Tuning a minibinder against a bacterial phosphatase

The starting design is an 86-residue minibinder that lays its first strand alongside a strand of its target, bacterial 3-deoxy-D-manno-octulosonate 8-phosphate phosphatase.

The target sequence is MTELDPLLERVRVAIFDFDGVFTDNRVWVNEHGEELLAFSRSDGLGLRRLDEVGVEYLIVSMEQNPIVGARAQKLMVNCEQGVGDKLAVVRERTERLGVSLEQTAFVGNDVNDTECLRAVGLPVVPADAWPEVKPLARWVLSRAGGDGCVREFCDAVWQAQHR

The binder starts as GASEESRVTLMILLDGKVYESDVERMGDDPAQQAAIALAVLEAFREAQAAAAGKPVDQTRKIQRGDSDITVTLSADDKLSISIEKR

A model of the two together, with the target as the first chain:
């Protein structure tokens, strides 16, 4: 048992940033304005494991790019995109669900996640998160954004809560 | 065969429309992944331009490095991408 096990056992809501978490922050763009993003399919399998243990989850993103919504739809995840204040969304959703911030995990990777990472009981960042936010995390994932970090997070929660 | 957990979903955004396709692989390292991504975009652009809004299937094939890349944009705007190691 690690120091993480009690924190993982308490998680009732997992809130994910999108960019740098479901993605590696890379967008392939040509001179004609076509953009390509690549996503790990294993992340969907991880989210299904959260379903098995009854952990709620959603994506919050400041991005208005339609790919965010399309990815969330394919993953069957509720998504709040175009958000100006991520922490306000976190507080509203946890209050609506009747869960505390101590029972909330937030997975983020950059300075605009600072307030969310400071507010939740389980702040998590992927391996390649920006250096400024790594000290805020109680858990730095071994996998990078877009490279299975969401799956890693989900598996650990599932393992802690599944018997 | 490859498990669901090893596959990649590619999404292409053009003019507010999102096209998606699942592929078996995207390359073994970042440089190979970049080369494949750019080849996919090149093939997608050629297929999109050839379709010109008409309901006609368009298929483009590109070889890049050790990979054979096939992009099909179907008559109903569905995207299919195949990336095969030679």
């Amino acid at each position: 048992m690690t120091e993480l096990d009690p924190l993982l056992e308490r998680v009732r809501v997992a809130i994910f940033d999108f960019d740098g978490v479901f993605t590696d922050n890379r967008v392939w763009v040509n001179e004609h304005g076509e953009e390509l993003l690549a996503f790990s399919r294993s992340d969907g399998l991880g989210l299904r494991r959260l379903d098995e243990v009854g952990v709620e989850y959603l994506i919050v993103s400041m991005e208005q790019n339609p790919i965010v919504g399309a990815r969330a739809q394919k993953l069957m995840v509720n998504c709040e995109q175009g958000v100006g204040d991520k922490l306000a969304v976190v507080r509203e959703r946890t209050e609506r669900l009747g869960v505390s911030l101590e029972q909330t995990a937030f997975v983020g990777n950059d300075v605009n996640d600072t307030e969310c990472l400071r507010a939740v009981g389980l702040p998590v960042v992927p391996a390649d998160a920006w250096p400024e936010v790594k000290p805020l995390a109680r858990w730095v994932l071994s996998r990078a954004g877009g490279d299975g970090c969401v799956r890693e997070f989900c598996d650990a929660v599932w393992q802690a809560q599944h018997r | 065969g490859a498990s669901e957990e090893s596959r990649v979903t590619l999404m292409i955004l053009l003019d507010g429309k999102v096209y998606e396709s699942d592929v078996e692989r995207m390359g073994d390292d970042p440089a190979q992944q970049a080369a494949i991504a750019l080849a996919v975009l090149e093939a997608f652009r050629e297929a999109q331009a050839a379709a010109a809004g008409k309901p006609v299937d368009q298929t483009r094939k590109i070889q890049r490095g050790d990979s054979d890349i096939t992009v099909t944009l179907s008559a109903d705007d569905k995207l299919s991408i195949s990336i095969e190691k030679r």

Binder residues R7, T9, M11 and L13 form backbone hydrogen bonds with target R41, F39, L37 and E35, respectively. The binder's second strand meets the target helix carrying P66, I67, A70 and K74, while its first helix covers target W28, E34 and L36. Every structure and every effect on binding described here comes from computation, not from measurement.

Is I12V, which shortens a first-strand residue resting on target L36, likely to gain or lose affinity? Probably neither, as predicted affinity holds. Valine still reaches L36, so the extra methyl group seems dispensable. The starting design remains the current lead, and only a mutant that improves on it will replace it.

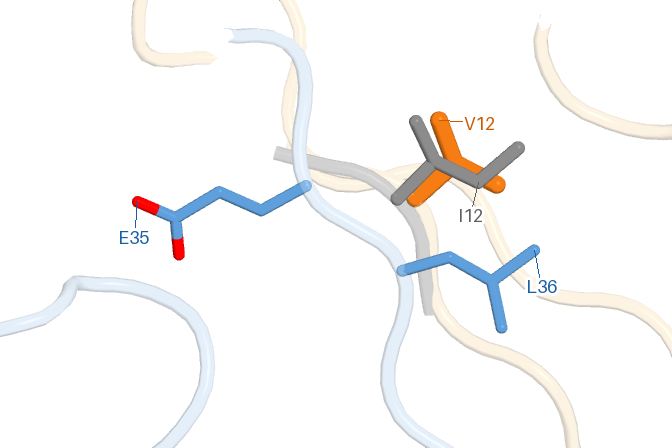
I12V beside target E35 and L36, with the old side chain in gray, the new one in orange and target residues in blue. In every panel, a dashed line is a polar contact in that particular model; some don't hold up in repeat predictions, and the text doesn't count them.

What does L13V do to binding, given that the leucine lies against target E35, P66 and I67? It is predicted to impair it. Valine keeps the backbone hydrogen bond but packs only against I67, which suggests that it is too short to span this patch.

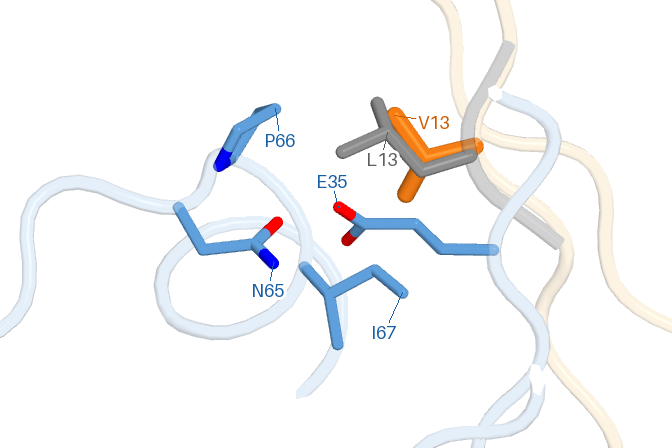
L13V among target E35, N65, P66 and I67.

On the binder's second strand, E20 leans on target K74 and forms a salt bridge with it. Does E20S favour binding or disfavour it? Neither, by the prediction. Serine only grazes K74, and the bridge may be expendable because binder D22 also pairs with that lysine.

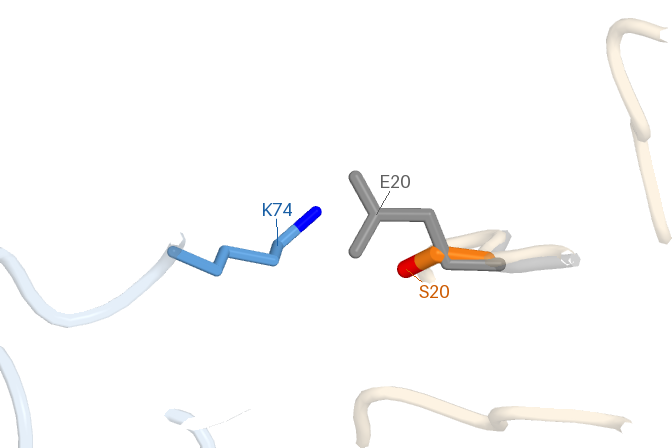
E20S next to target K74.

Does affinity rise or fall when I12Y replaces the isoleucine over target L36? Predicted affinity falls sharply. Tyrosine still touches L36, but binder T9 loses contact with target K74. Since valine is tolerated, the large ring plausibly disturbs how the paired strands sit.

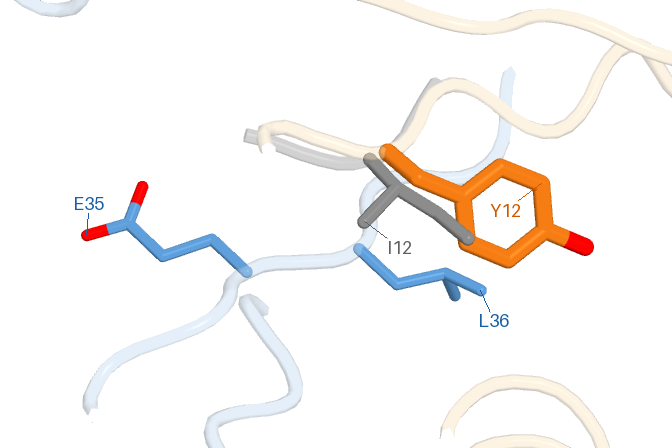
I12Y with target E35 and L36.

In the binder's first helix, L41 contacts target W28, E34 and L36. What is the effect of L41K? Modelled binding is much weaker. Lysine keeps W28 and E34 but leaves L36, and among other shifts, binder T9 and D22 lose their interactions with target K74. A charged group is probably a poor cover for this largely hydrophobic spot.

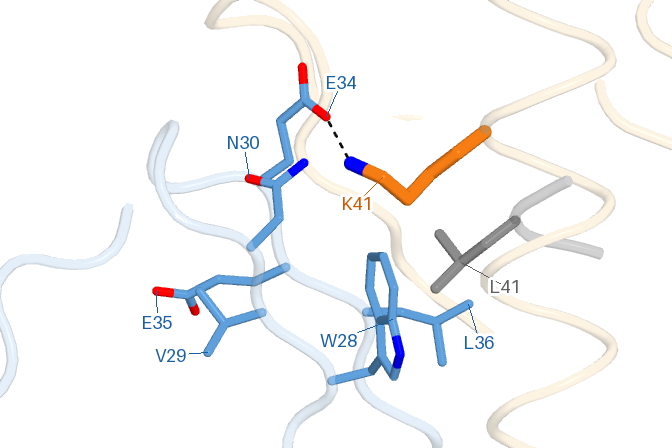
L41K among target W28, V29, N30, E34, E35 and L36.

Does L10Q, at a first-strand leucine that sits on target A38, help or hinder binding? It is expected to hinder it. Glutamine touches target L36 as well as A38, yet binder T9 and M11 both slip off target K74. The polar amide may be ill suited to these nonpolar neighbours.

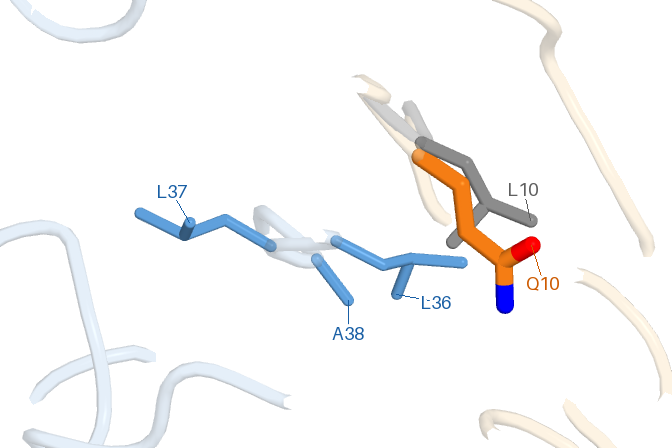
L10Q opposite target L36, L37 and A38.

Would L13N gain or lose affinity by replacing the leucine on target E35, P66 and I67? Computed affinity stays about level. Asparagine gives up P66 but keeps the backbone bond and the packing against E35 and I67. Set beside valine, this hints that reaching E35 matters more than reaching P66.

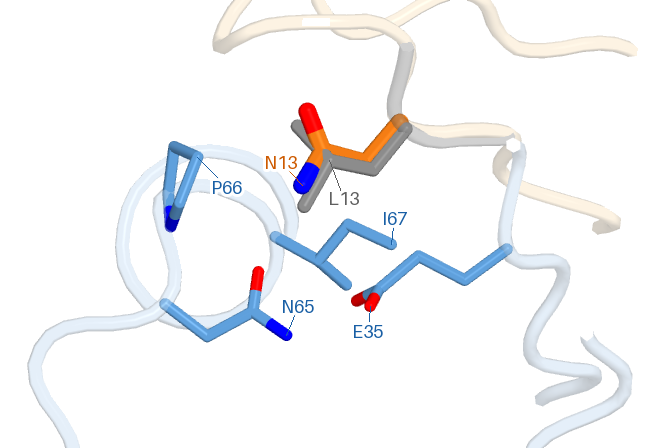
L13N with target E35, N65, P66 and I67.

What happens when E20A removes the glutamate paired with target K74? Predicted binding is essentially unchanged. Alanine makes no lasting contact with the target, strengthening the inference that this position contributes little.

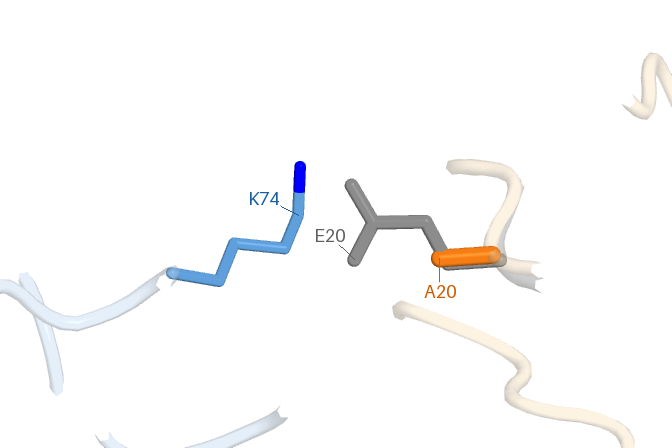
E20A and target K74.

Is binding favoured or disfavoured by L13Y, which puts a ring where leucine meets target E35, P66 and I67? The model disfavours it. Tyrosine retains the same partners and the backbone bond, so the contacts do not explain the loss, though its bulk may fit awkwardly.

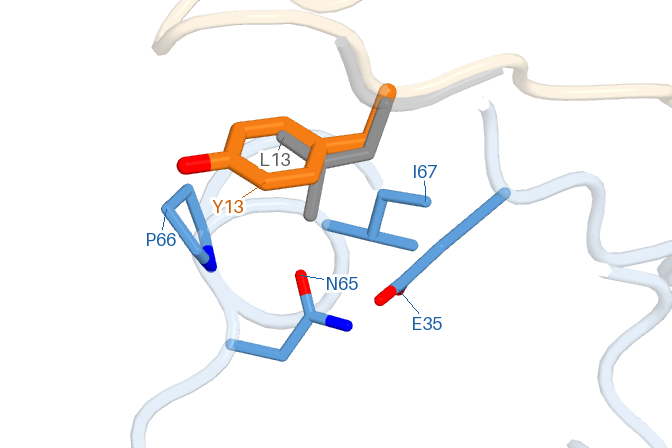
L13Y beside target E35, N65, P66 and I67.

Is L13W, at that same leucine against target E35, P66 and I67, likely to raise or lower affinity? A large drop is predicted. Tryptophan keeps those contacts and adds target N65, but touching more residues need not mean fitting better. The trend from leucine through tyrosine to tryptophan suggests limited room.

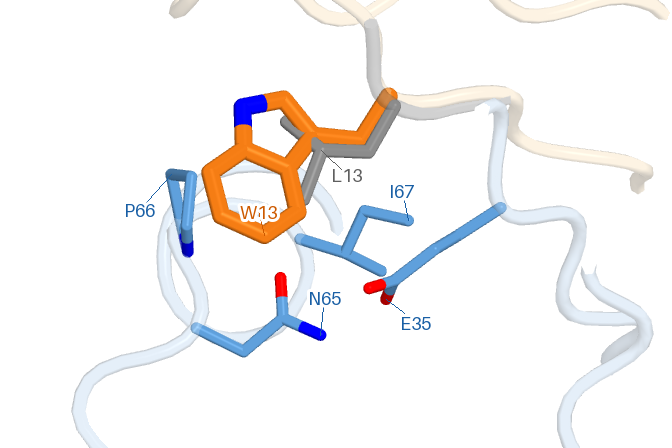
L13W among target E35, N65, P66 and I67.

How does L41F affect binding at the helix position covering target W28, E34 and L36? It weakens it in the model. Phenylalanine holds E34 and L36 but trades W28 for target N30, while binder P30 picks up target R26. Hydrophobicity alone seems insufficient, and the rigid ring may be the difficulty.

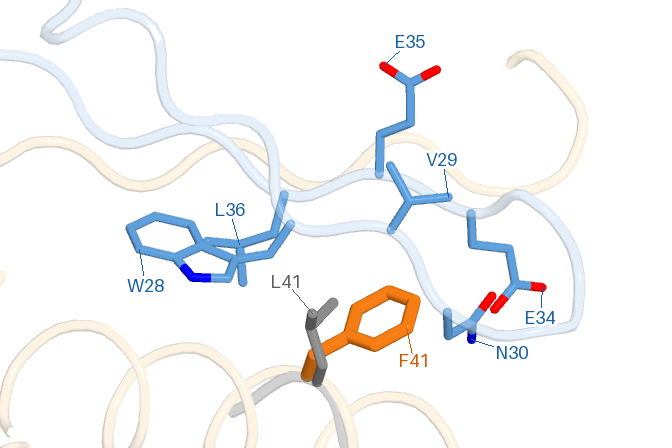
L41F with target W28, N30, E34, L36 and their neighbours.

From the binder's first strand, M11 reaches among target F39, I67, A70, R71 and K74. Does M11T work for binding or against it? Strongly against it, according to the prediction. Threonine preserves the backbone bond to target L37 but packs only against F39 and I67, and binder T9 loses target K74. Methionine's length is probably needed to fill this pocket between strand and helix.

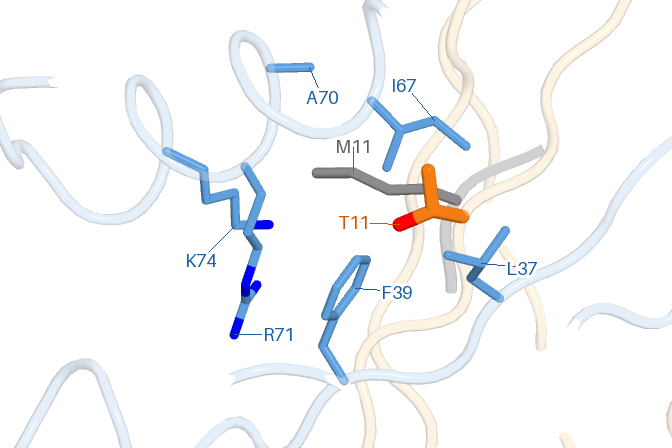
M11T amid target L37, F39, I67, A70, R71 and K74.

Should L10I gain or lose affinity by reshaping the leucine on target A38? It is expected to do neither. Isoleucine moves its contact to target L36, and binder M26 now meets A38. Alongside the glutamine result, this suggests that staying nonpolar counts for more here than exact shape.

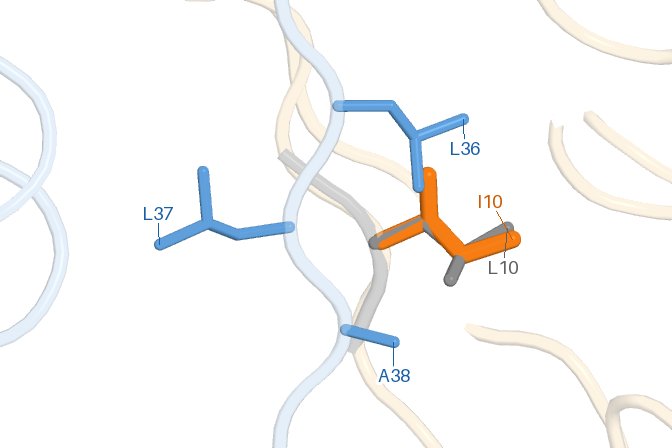
L10I opposite target L36, L37 and A38.

What does E20I do, placing a hydrophobic residue where glutamate bridges to target K74? It leaves computed binding about the same. Isoleucine rests against K74 without a charge pair, and binder E24 gains a salt bridge to target R41. Position 20 appears tolerant of quite different chemistries.

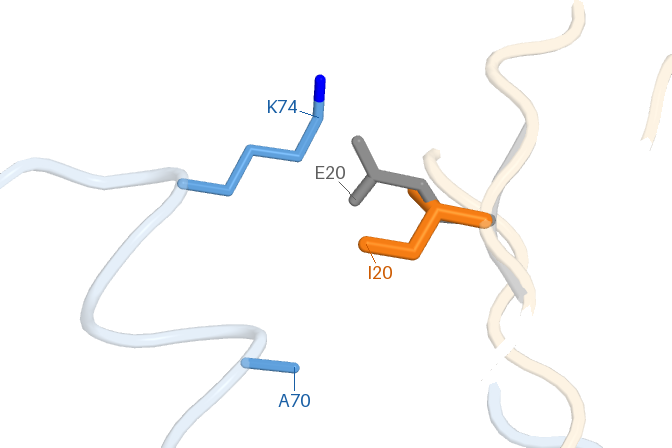
E20I near target A70 and K74.

Does L41M favour or disfavour binding where leucine meets target W28, E34 and L36? Neither, the model suggests. Methionine keeps those partners and adds target V29, N30 and E35 with no clear benefit. A flexible nonpolar chain can apparently stand in for leucine where lysine and phenylalanine cannot.

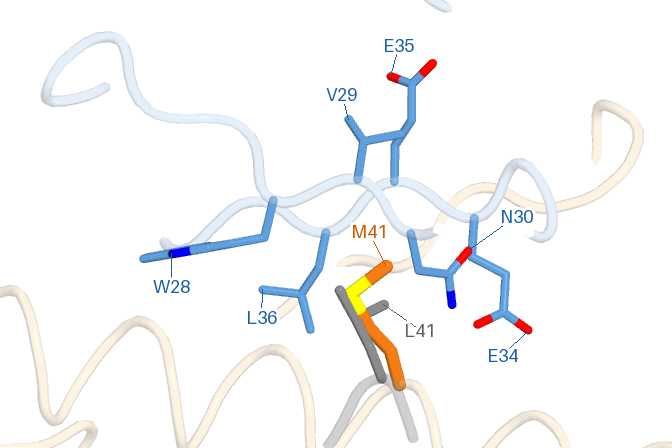
L41M among target W28, V29, N30, E34, E35 and L36.

Binder E5, in the loop before the first strand, only brushes target S42. Is E5M likely to gain or lose affinity? It is predicted to gain, and this mutant becomes the current lead. Methionine lightly touches target D24, R26 and A38, and binder E24 forms a salt bridge with target R41. That bridge also appears with E20I, which brings no gain, so the contacts offer no firm explanation. Removing a negative charge near target D24 may help.

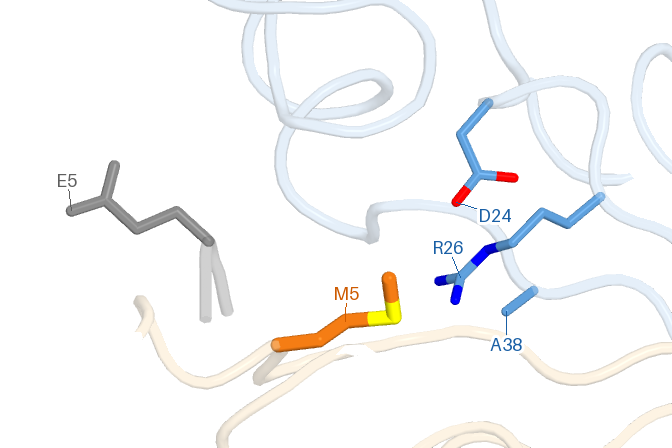
E5M with target D24, R26 and A38, the earlier binder overlaid on the new pose.

With E5M in place, what comes of L14M, at a first-strand leucine lying against target E34? It enhances predicted binding, making E5M/L14M the current lead. The new methionine also contacts E34, so the benefit may come from adjustments elsewhere. Binder M5 settles onto target A38 and binder L38 meets target N30. On the other hand, binder L41 leaves target W28, binder F44 leaves target E34, and binder D15 comes close to that like-charged glutamate.

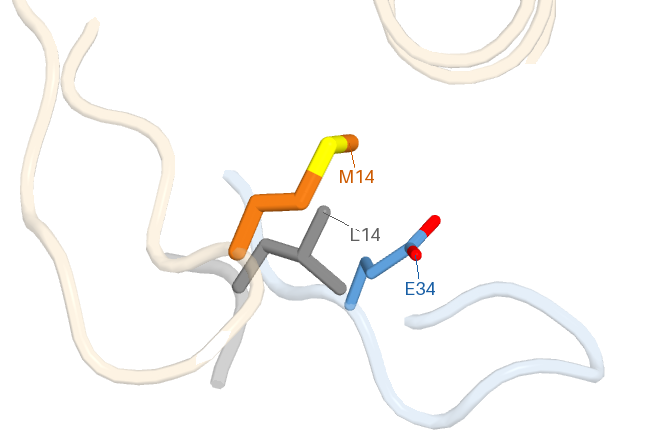
L14M beside target E34.

In the current lead, Q33 on the binder's first helix hydrogen-bonds to target R26. Does Q33N help or hurt? It hurts modelled binding and is not kept. Asparagine loses the bond and merely skims target W28, probably because it is a methylene too short. Binder M5 also loses its packing against target A38, and binder D15 moves away from target E34.

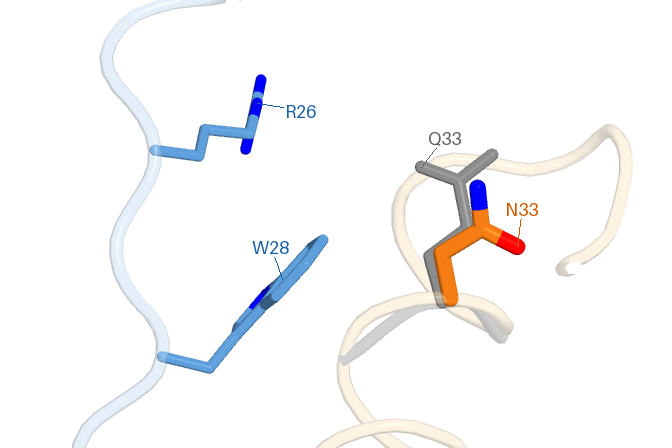
Q33N with target R26 and W28.

The best design overall is E5M/L14M, which has a confidently modelled interface and is predicted to bind far better than the starting design.

Its sequence is GASEMSRVTLMILMDGKVYESDVERMGDDPAQQAAIALAVLEAFREAQAAAAGKPVDQTRKIQRGDSDITVTLSADDKLSISIEKR

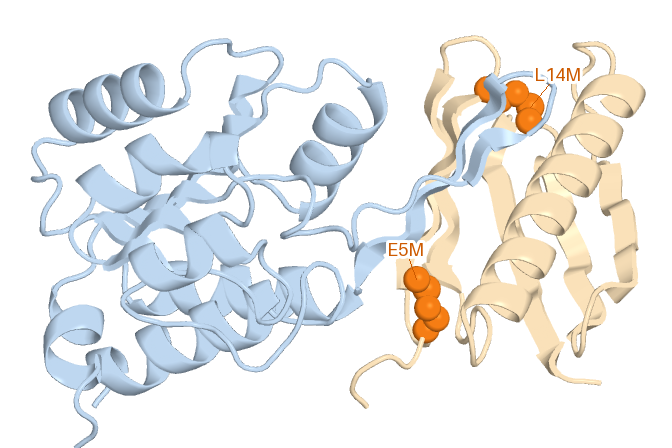
The final complex, with the target in pale blue, the binder in pale orange and the side chains changed by E5M/L14M as orange spheres.

For this target, the predictions favour a binder that pairs its backbone with the stretch from target E35 to R41 and presents well-sized side chains along it. On the binder, that means a long methionine at 11 for the pocket by target F39, an aliphatic residue at 10, isoleucine or valine at 12, and leucine or asparagine at 13. In the binder's helix, they favour leucine or methionine at 41 over target L36, and glutamine at 33 to reach target R26. Methionines at binder positions 5 and 14 improve predicted binding for less certain reasons, while position 20 accepts every replacement tried.

The changes to avoid in the binder, on the same computed evidence, are aromatic rings at 12, 13 and 41, short branched residues at 11 and 13, glutamine at 10, lysine at 41 and a shorter amide at 33.